# Antibody Fv designs against Rv2302

Target, the uncharacterized protein Rv2302 of Mycobacterium tuberculosis (residues unprefixed): MHAKVGDYLVVKGTTTERHDQHAEIIEVRSADGSPPYVVRWLVNGHETTVYPGSDAVVVTATEHAEAEKRAAARAGHAAT

Starting Fv (heavy chain H:, light chain L:, each numbered sequentially): VH: QVQLVQSGAEVKKPGSSVKVSCKASGGSIGRRYTHWVRQAPGQGLEWMGEILIVLGILDYNQRFKGRVTITADESTSTAYMELSSLRSEDTAVYYCARGSDDEDSDAFAIWGQGTLVTVSS VL: DIVMTQTPLSLSVTPGQPASISCRSSQSVLSSDGETYLHWYLQKPGQSPQLLIYEASNRASGVPDRFSGSGSGTDFTLKISRVEAEDVGVYYCMQTLYDPITFGQGTKLEIK

Predicted structure:
């Protein structure tokens, strides 16, 4: 797993009731982009250090933006 | 840079299934949405559904009511669309499409060449 | 579903003259993020659709500057400042703000 600052970490939910968790990668300490990462969680803005497991993937900002636009389209836009 | 190459034309009987392939080259199949769109002869474009492998997402146009199955194989860089219980109204050209790697847009910048599926008895 | 309505459905244009194609959506396709999820395609005879304009007004890579898009909310226009023979085909608008993704019914452009 390799990442750079500005990429996103997506941690997949384990059940149908647990949603995926999304975080912006704000710090990469290694030279080769390997974990751990300092991330900012989108749900609450909290910053934590993460050693991602096999339930996590790294995507670029562009890939994440597309995924978020499509997720909003599937859910429908509330209040217009 | 990225190219989408689809499988060849097919002739099918009503009630059967068809599986169309879409192979990507010059880019990742799994990191961007692959969309499926069809066009009946002389008619407009109709979106069928989408897949995003990296996040495990599948979404279908409800018009097809469980007749469409979209899959993908990252090891071969190939997406698939299977349409079951075929009817004559399913005669169409089937396209795969995706966005550009360089733009922050969900427009379909890259299209496969299309696959004609003819459903006749 | 969001209905995309194109006008005219067909037009015939003398080479070198301008053309204008309208697309109206049944609901606004302007997102709360400030972006407009309306795109234009050209399908030349016997070919796959090709992207012309994304997000209402941005030309896709390689698209000549005689093509321009404008509009907001529910009303959109594709303009071709000087029609050329290679512009023949069917033009479609597409919205991606709400699922299912929907297209206009198409506008056929011919040279007279």
């Amino acid at each position: 797993m390799h990442a750079k600052v500005g990429d996103y970490l997506v941690v997949k939910g384990t059940t149908t009731e647990r949603h995926d968790q999304h975080a912006e990668i704000i710090e990469v300490r290694s030279a080769d982009g390997s974990p751990p990462y300092v991330v900012r969680w989108l749900v609450n803005g909290h910053e934590t250090t993460v050693y991602p497991g096999s339930d996590a993937v790294v995507v670029t900002a562009t890939e994440h933006a597309e995924a978020e636009k499509r997720a909003a389209a599937r859910a429908g836009h509330a209040a217009t | 840079q990225v190219q989408l190459v689809q499988s060849g034309a097919e002739v099918k009987k009503p009630g059967s299934s068809v599986k169309v392939s879409c192979k990507a080259s010059g880019g990742s199949i799994g990191r961007r949405y692959t969309h499926w769109v069809r066009q009946a002869p002389g008619q407009g474009l109709e979106w069928m559904g989408e897949i995003l492998i990296v996040l495990g997402i599948l979404d279908y146009n409800q018009r097809f009511k469980g007749r469409v199955t979209i899959t993908a194989d990252e090891s071969t860089s190939t997406a698939y669309m299977e349409l079951s219980s075929l009817r004559s109204e399913d005669t169409a050209v089937y396209y795969c499409a995706r966005g550009s790697d360089d733009e922050d847009s969900d427009a379909f910048a890259i299209w496969g060449q299309g696959t004609l599926v003819t459903v006749s008895s | 579903d969001i209905v995309m309505t194109q006008t005219p459905l067909s037009l015939s244009v003398t080479p070198g003259q301008p053309a204008s194609i309208s697309c109206r959506s049944s609901q606004s396709v302007l997102s709360s993020d400030g972006e407009t999820y309306l795109h234009w395609y050209l399908q030349k005879p016997g070919q796959s659709p090709q992207l012309l304009i994304y997000e209402a007004s941005n030309r896709a890579s390689g698209v000549p500057d005689r093509f321009s898009g404008s509009g907001s909310g529910t009303d959109f226009t594709l303009k071709i400042s000087r029609v050329e023979a290679e512009d023949v085909g069917v033009y479609y608008c597409m919205q991606t703000l709400y699922d299912p993704i929907t297209f206009g019914q198409g506008t056929k452009l011919e040279i007279k």

All structures and outcomes here are predicted by a model, and none has been checked by experiment.

## The heavy-chain loops

H:Leu52Phe, in CDR-H2, comes out behind the starting design, the first template, in the prediction. The leucine only grazes Ala67, and with phenylalanine the model cannot place the complex reliably. The larger ring may not fit here.

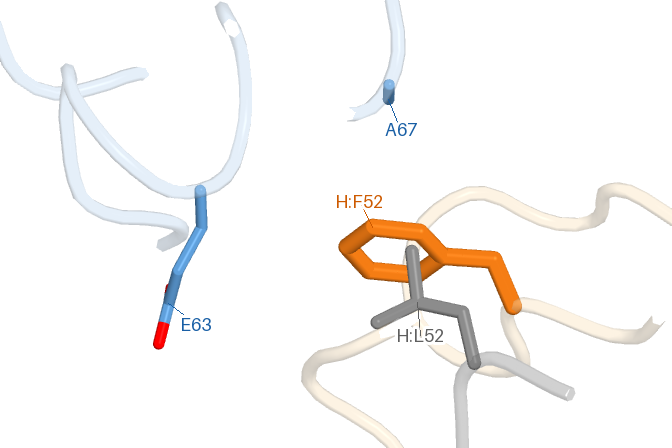
H:Leu52Phe near Glu63 and Ala67, with the old side chain gray, the new one orange and target residues blue. The close-ups each come from a single predicted structure, whose polar contacts are dashed; the text goes by what most predictions agree on, which may be fewer bonds.

H:Val54Ile leaves the modelled interface about as good as before. This CDR-H2 valine rests against Val57 and Val59, and its backbone hydrogen-bonds to Lys12. Isoleucine only brushes those valines and Glu63, but new CDR-H3 contacts with Thr62, Ala65 and Arg70 may compensate. The template keeps valine.

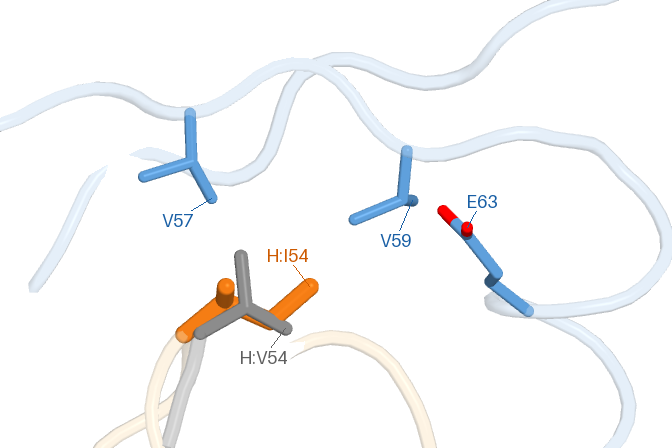
H:Val54Ile with Val57, Val59 and Glu63.

With H:Asp106Ser, in CDR-H3, the modelled interface deteriorates. Aspartate lies just within reach of Lys69 and Arg70, whereas serine skims only Lys69. Elsewhere, H:Tyr33 and H:Ile57 lose contacts with Arg74. A negative charge probably suits this basic stretch of helix even without a salt bridge.

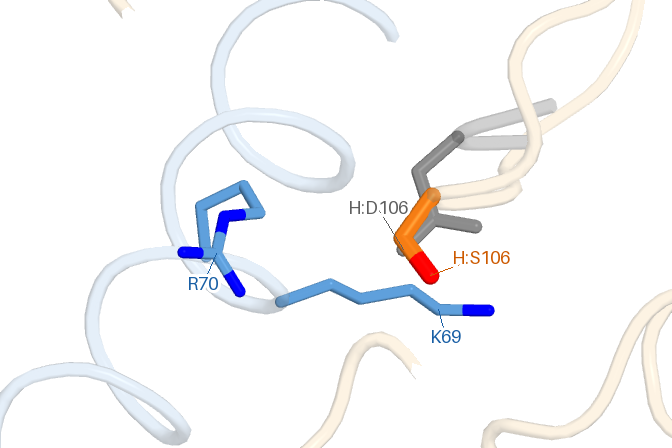
H:Asp106Ser with Lys69 and Arg70.

H:Ile57Lys comes out level with the template and is not kept. The CDR-H2 residue trades packing against Arg74 for a salt bridge to Glu68. The pose shifts, bringing H:Leu52 against Ala67 and taking H:Tyr33 off Glu66 and Arg70, so gains and losses appear to cancel.

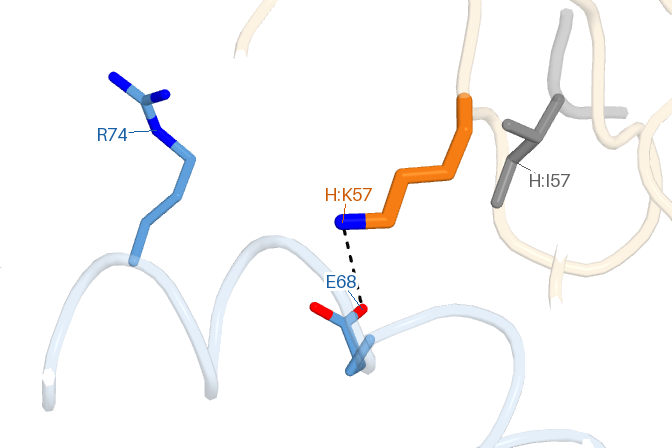
H:Ile57Lys with Glu68 and Arg74.

## Around Glu63, Glu66 and Arg70

H:Tyr33Gln comes out far behind in the prediction. The CDR-H1 tyrosine lies against Glu66 and Arg70, hydrogen-bonds to Arg74, and bonds to Glu66 through its backbone. The mutant has no dependable pose. Glutamine can still form hydrogen bonds, which suggests that the missing feature is the ring's flat packing surface.

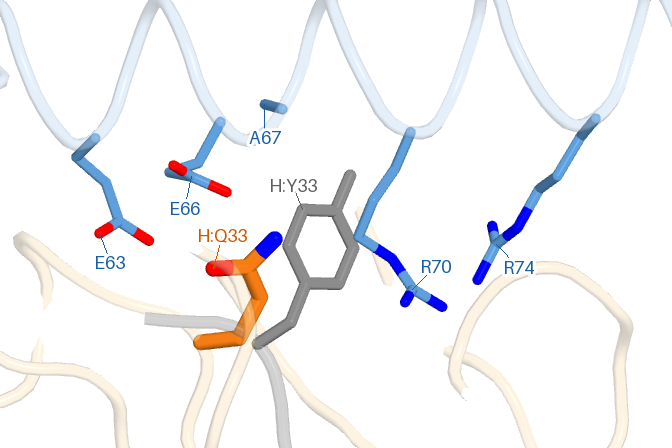
H:Tyr33Gln with Glu63, Glu66, Ala67, Arg70 and Arg74.

After L:Thr96Asp, in CDR-L3, the modelled interface deteriorates sharply. Threonine hydrogen-bonds to Arg70 through its backbone, and with aspartate the model settles on no clear arrangement. Aspartate could in principle make the same bond, so that contact does not explain the result.

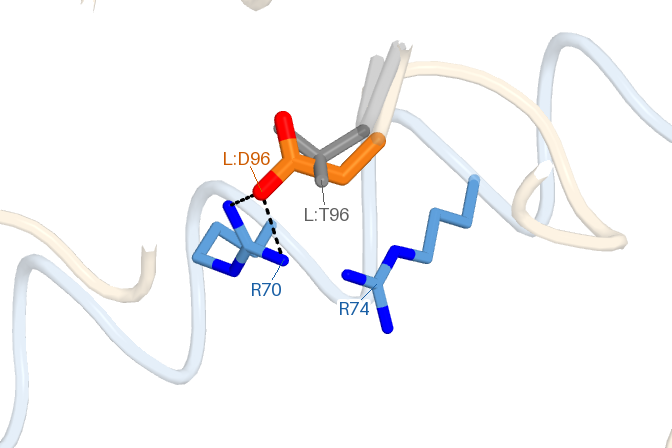
L:Thr96Asp with Arg70 and Arg74, the old binder superimposed on the new pose.

With H:Tyr33Phe the modelled interface improves slightly, and this mutant becomes the template. Removing the hydroxyl costs the hydrogen bond to Arg74, but the ring still lies on Glu66 and Arg70 and now meets Ala67 too. The backbone bond to Glu66 persists. Packing seems to matter more here than the polar tip.

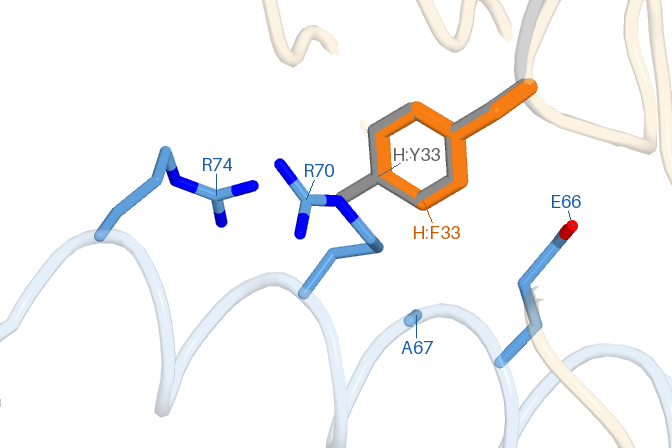
H:Tyr33Phe with Glu66, Ala67, Arg70 and Arg74.

H:Arg31Thr puts the mutant far behind in the prediction. This CDR-H1 arginine lies along Glu63, forms a salt bridge with it and hydrogen-bonds to the backbone of Val58. Threonine yields no trustworthy pose, plausibly because it has neither the reach nor the charge to link strand and helix.

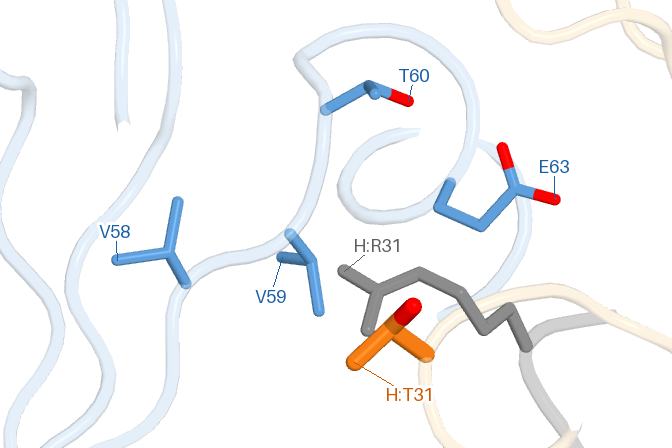
H:Arg31Thr with Val58, Val59, Thr60 and Glu63.

H:His35Gln, also in CDR-H1, comes out behind in the prediction. Histidine has only a marginal contact with Arg70, and glutamine makes no lasting contact with the target. Among other rearrangements, H:Arg32 and H:Phe33 lose contacts with Glu66, so the histidine may act indirectly by positioning its neighbours.

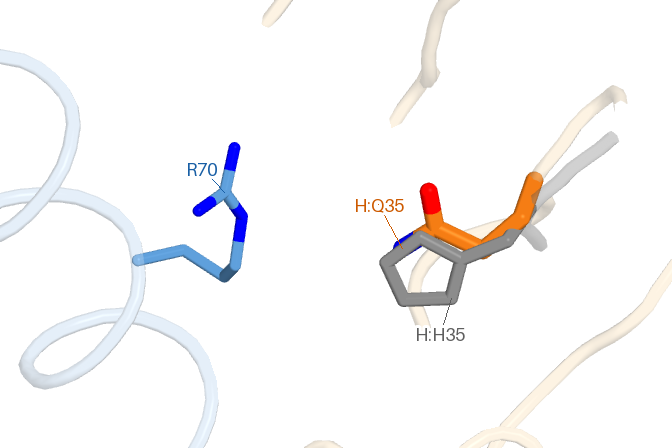
H:His35Gln with Arg70.

## The light chain at Lys69

L:Glu55Trp makes little difference to the prediction, and the template stands. The CDR-L2 salt bridge to Lys69 gives way to tryptophan packing against the same lysine. Contact with the lysine's hydrocarbon stem may offset the lost charge pair.

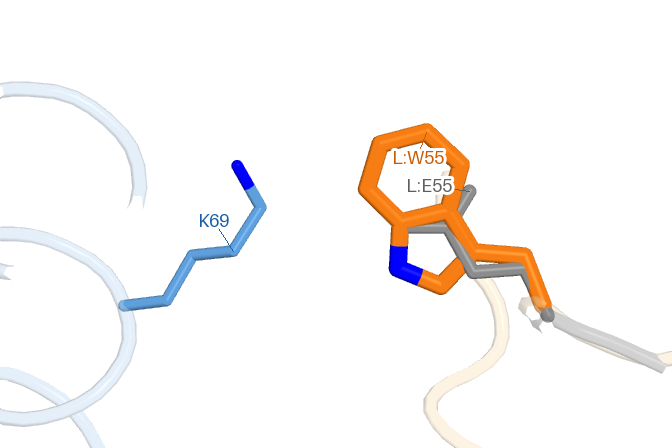
L:Glu55Trp with Lys69.

L:Tyr37Asp comes out ahead in the prediction and is carried into the template. Where the CDR-L1 tyrosine leaned on Lys69, aspartate forms a salt bridge. H:Asp106 also gains a bridge to that lysine, although the backbone of H:Asp104 loses its bond there. With L:Glu35 already present, the gain probably comes from enclosing the lysine's charge in an acidic cluster.

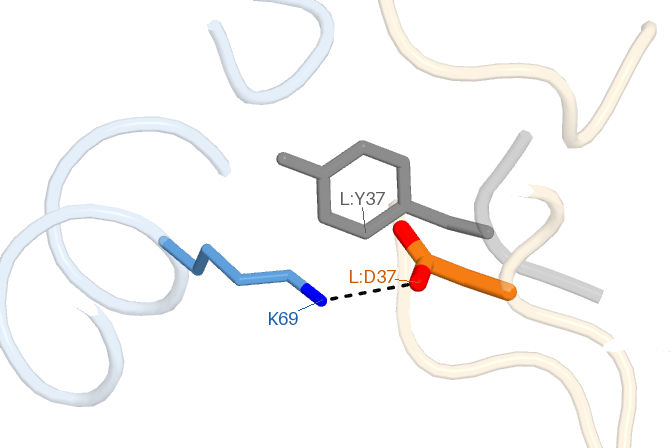
L:Tyr37Asp with Lys69.

## The helix face and adjoining strands

With H:Phe33His the modelled interface holds steady, and phenylalanine stays. Histidine preserves ring packing against Glu66 and Arg70 and adds hydrogen bonds to Glu66 and Arg74, while H:Asp106 and L:Glu35 lose their bridges to Lys69. Taken together, the variants suggest that this position needs an aromatic ring and tolerates a polar one.

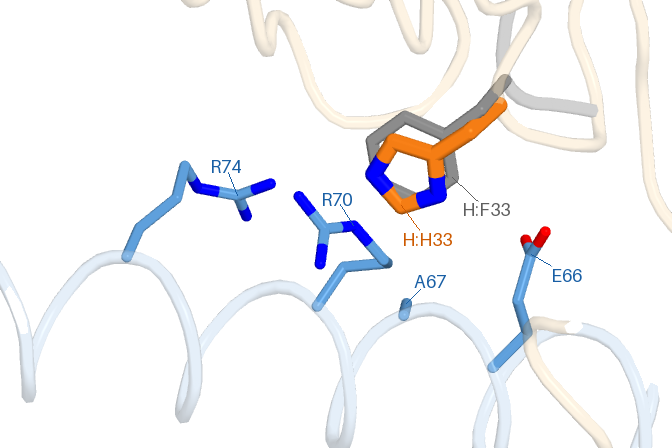
H:Phe33His with Glu66, Ala67, Arg70 and Arg74.

H:Leu52Lys falls behind the template in the prediction. In place of leucine's faint contact with Ala67, lysine makes a salt bridge to Glu66 and a hydrogen bond to the backbone of Glu63. However, H:Val54 comes off Val59 and H:Asp106 loses its bridge to Lys69. The new polar contacts apparently do not repay these losses.

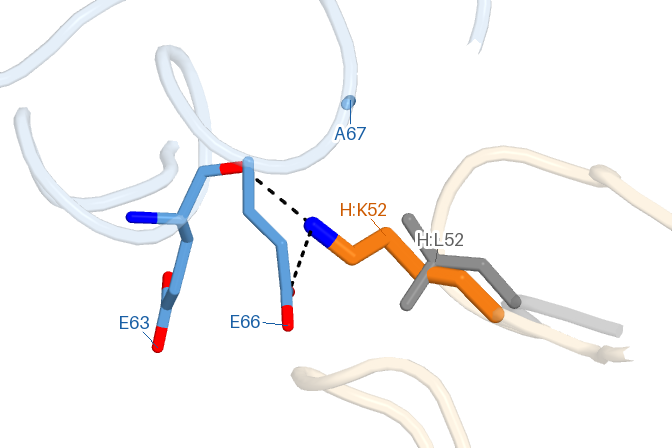
H:Leu52Lys with Glu63, Glu66 and Ala67.

With H:Leu55Lys the modelled interface deteriorates severely. The CDR-H2 leucine sits on Val10 and Val59, with a backbone hydrogen bond to Lys12, and the mutant cannot be placed with any certainty. A positive charge is probably unwelcome on a hydrophobic patch next to a target lysine.

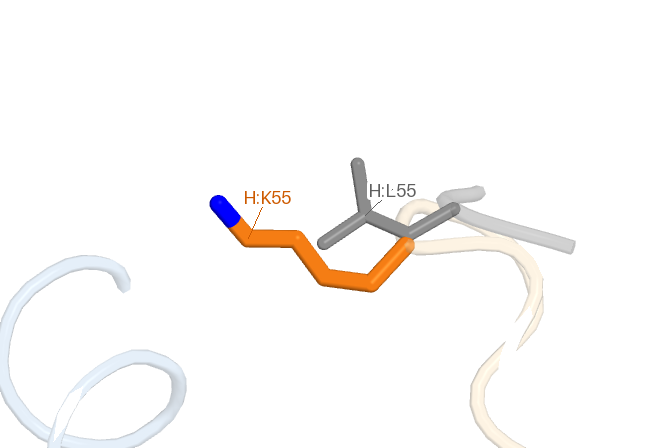
H:Leu55Lys, with the old binder superimposed on the new pose.

H:Val54Met roughly ties with the template and is not adopted. Valine here contacts Val59, while the longer methionine also reaches Val57 and Glu63; some packing against Glu66 and Arg70 is lost elsewhere. As isoleucine also suggested, this position seems to accept hydrophobic side chains of differing shape.

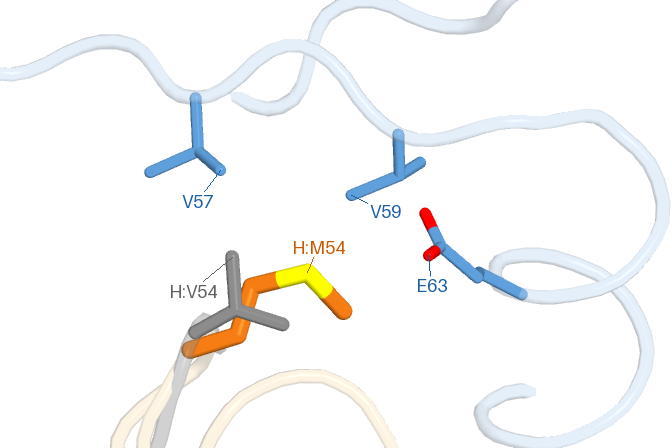
H:Val54Met with Val57, Val59 and Glu63.

## From Lys69 to the C-terminal tail

L:Ser32Arg comes out slightly ahead in the prediction and joins the template. The CDR-L1 serine has no consistent partner on the target. Arginine lies against His77 and Ala79, hydrogen-bonds to their backbones, and pairs its own backbone with that of Ala78. L:Leu30 also gains a main-chain bond to Thr80. The benefit may be small because a terminal loop is likely to be flexible and costly to hold still.

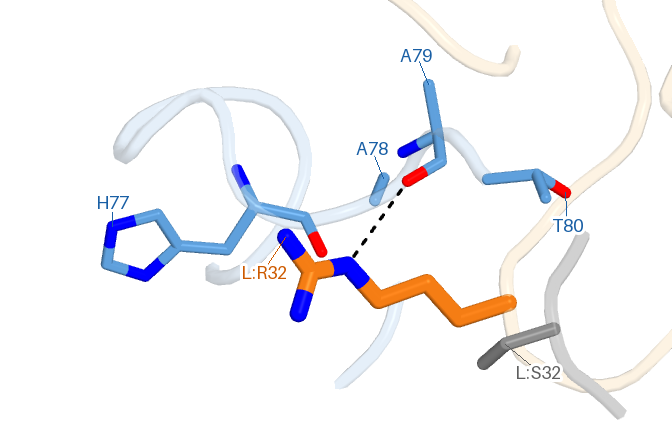
L:Ser32Arg with His77, Ala78, Ala79 and Thr80.

With L:Asp37Tyr, which restores the starting residue, the modelled interface deteriorates. The salt bridge to Lys69 reverts to simple packing, and H:Leu55 and L:Leu30 lose contacts with Val59 and Thr80 respectively. Aspartate is thus preferred in both backgrounds tested, supporting a role for its charge.

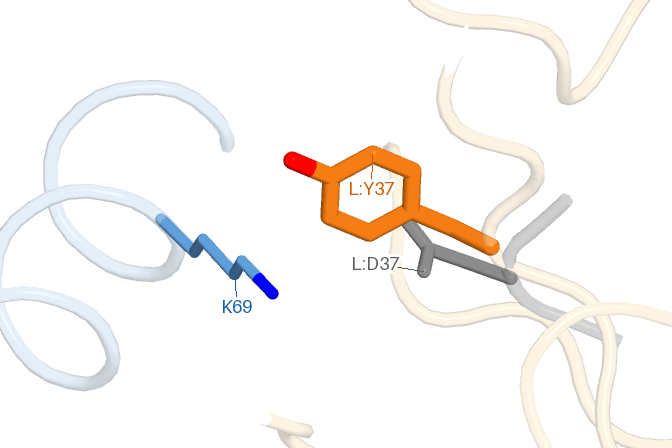
L:Asp37Tyr with Lys69.

H:Ile57Asp leaves the prediction essentially unchanged, so the template keeps isoleucine. That side chain now only skirts Ala67 and Arg74, whereas aspartate lies against Arg74 and forms a salt bridge with it. Contacts lost elsewhere, including those of H:Leu55 with Val59 and L:Leu30 with Thr80, may offset this. Neither charge tried at this position brings a net gain.

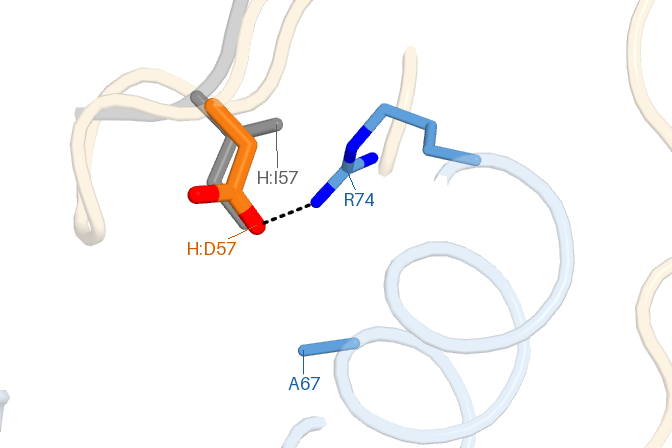
H:Ile57Asp with Ala67 and Arg74.

## The whole interface

The best design is H:Tyr33Phe + L:Tyr37Asp + L:Ser32Arg. It comes out far ahead of the start in the prediction, and its interface is modelled with moderate confidence.

Final sequence: VH: QVQLVQSGAEVKKPGSSVKVSCKASGGSIGRRFTHWVRQAPGQGLEWMGEILIVLGILDYNQRFKGRVTITADESTSTAYMELSSLRSEDTAVYYCARGSDDEDSDAFAIWGQGTLVTVSS VL: DIVMTQTPLSLSVTPGQPASISCRSSQSVLSRDGETDLHWYLQKPGQSPQLLIYEASNRASGVPDRFSGSGSGTDFTLKISRVEAEDVGVYYCMQTLYDPITFGQGTKLEIK

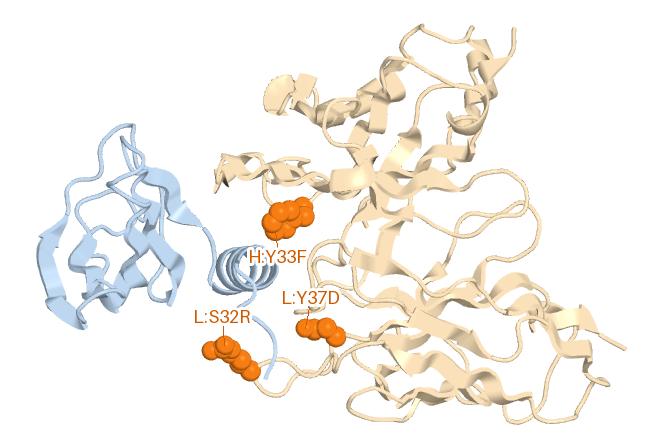
The final complex, with the target pale blue, the binder pale orange and the side chains that differ from the start as orange spheres.

The predictions favor a binder that matches the charges along the target's helix. Arginines at H:31 and H:32 meet Glu63 and Glu66. Acidic residues at L:35, L:37 and H:106 surround Lys69, and those at H:50, H:59 and L:99, which were not varied, pair with Arg70. The model also prefers an aromatic ring at H:33 against the helix, and hydrophobic side chains at H:54 and H:55 on the strand valines. Arginine at L:32 adds a little by engaging the tail.

The edits to avoid, by the same predictions, are shortening H:Arg31, removing the ring at H:33 or the charge at L:37 or H:106, and introducing lysine at H:55 or aspartate at L:96. H:Leu52 and H:His35 are best left alone despite their scant contact with the target. H:54, H:57 and L:55 tolerate the substitutions tried. An added salt bridge is no guarantee of progress, and has to be weighed against the contacts lost elsewhere.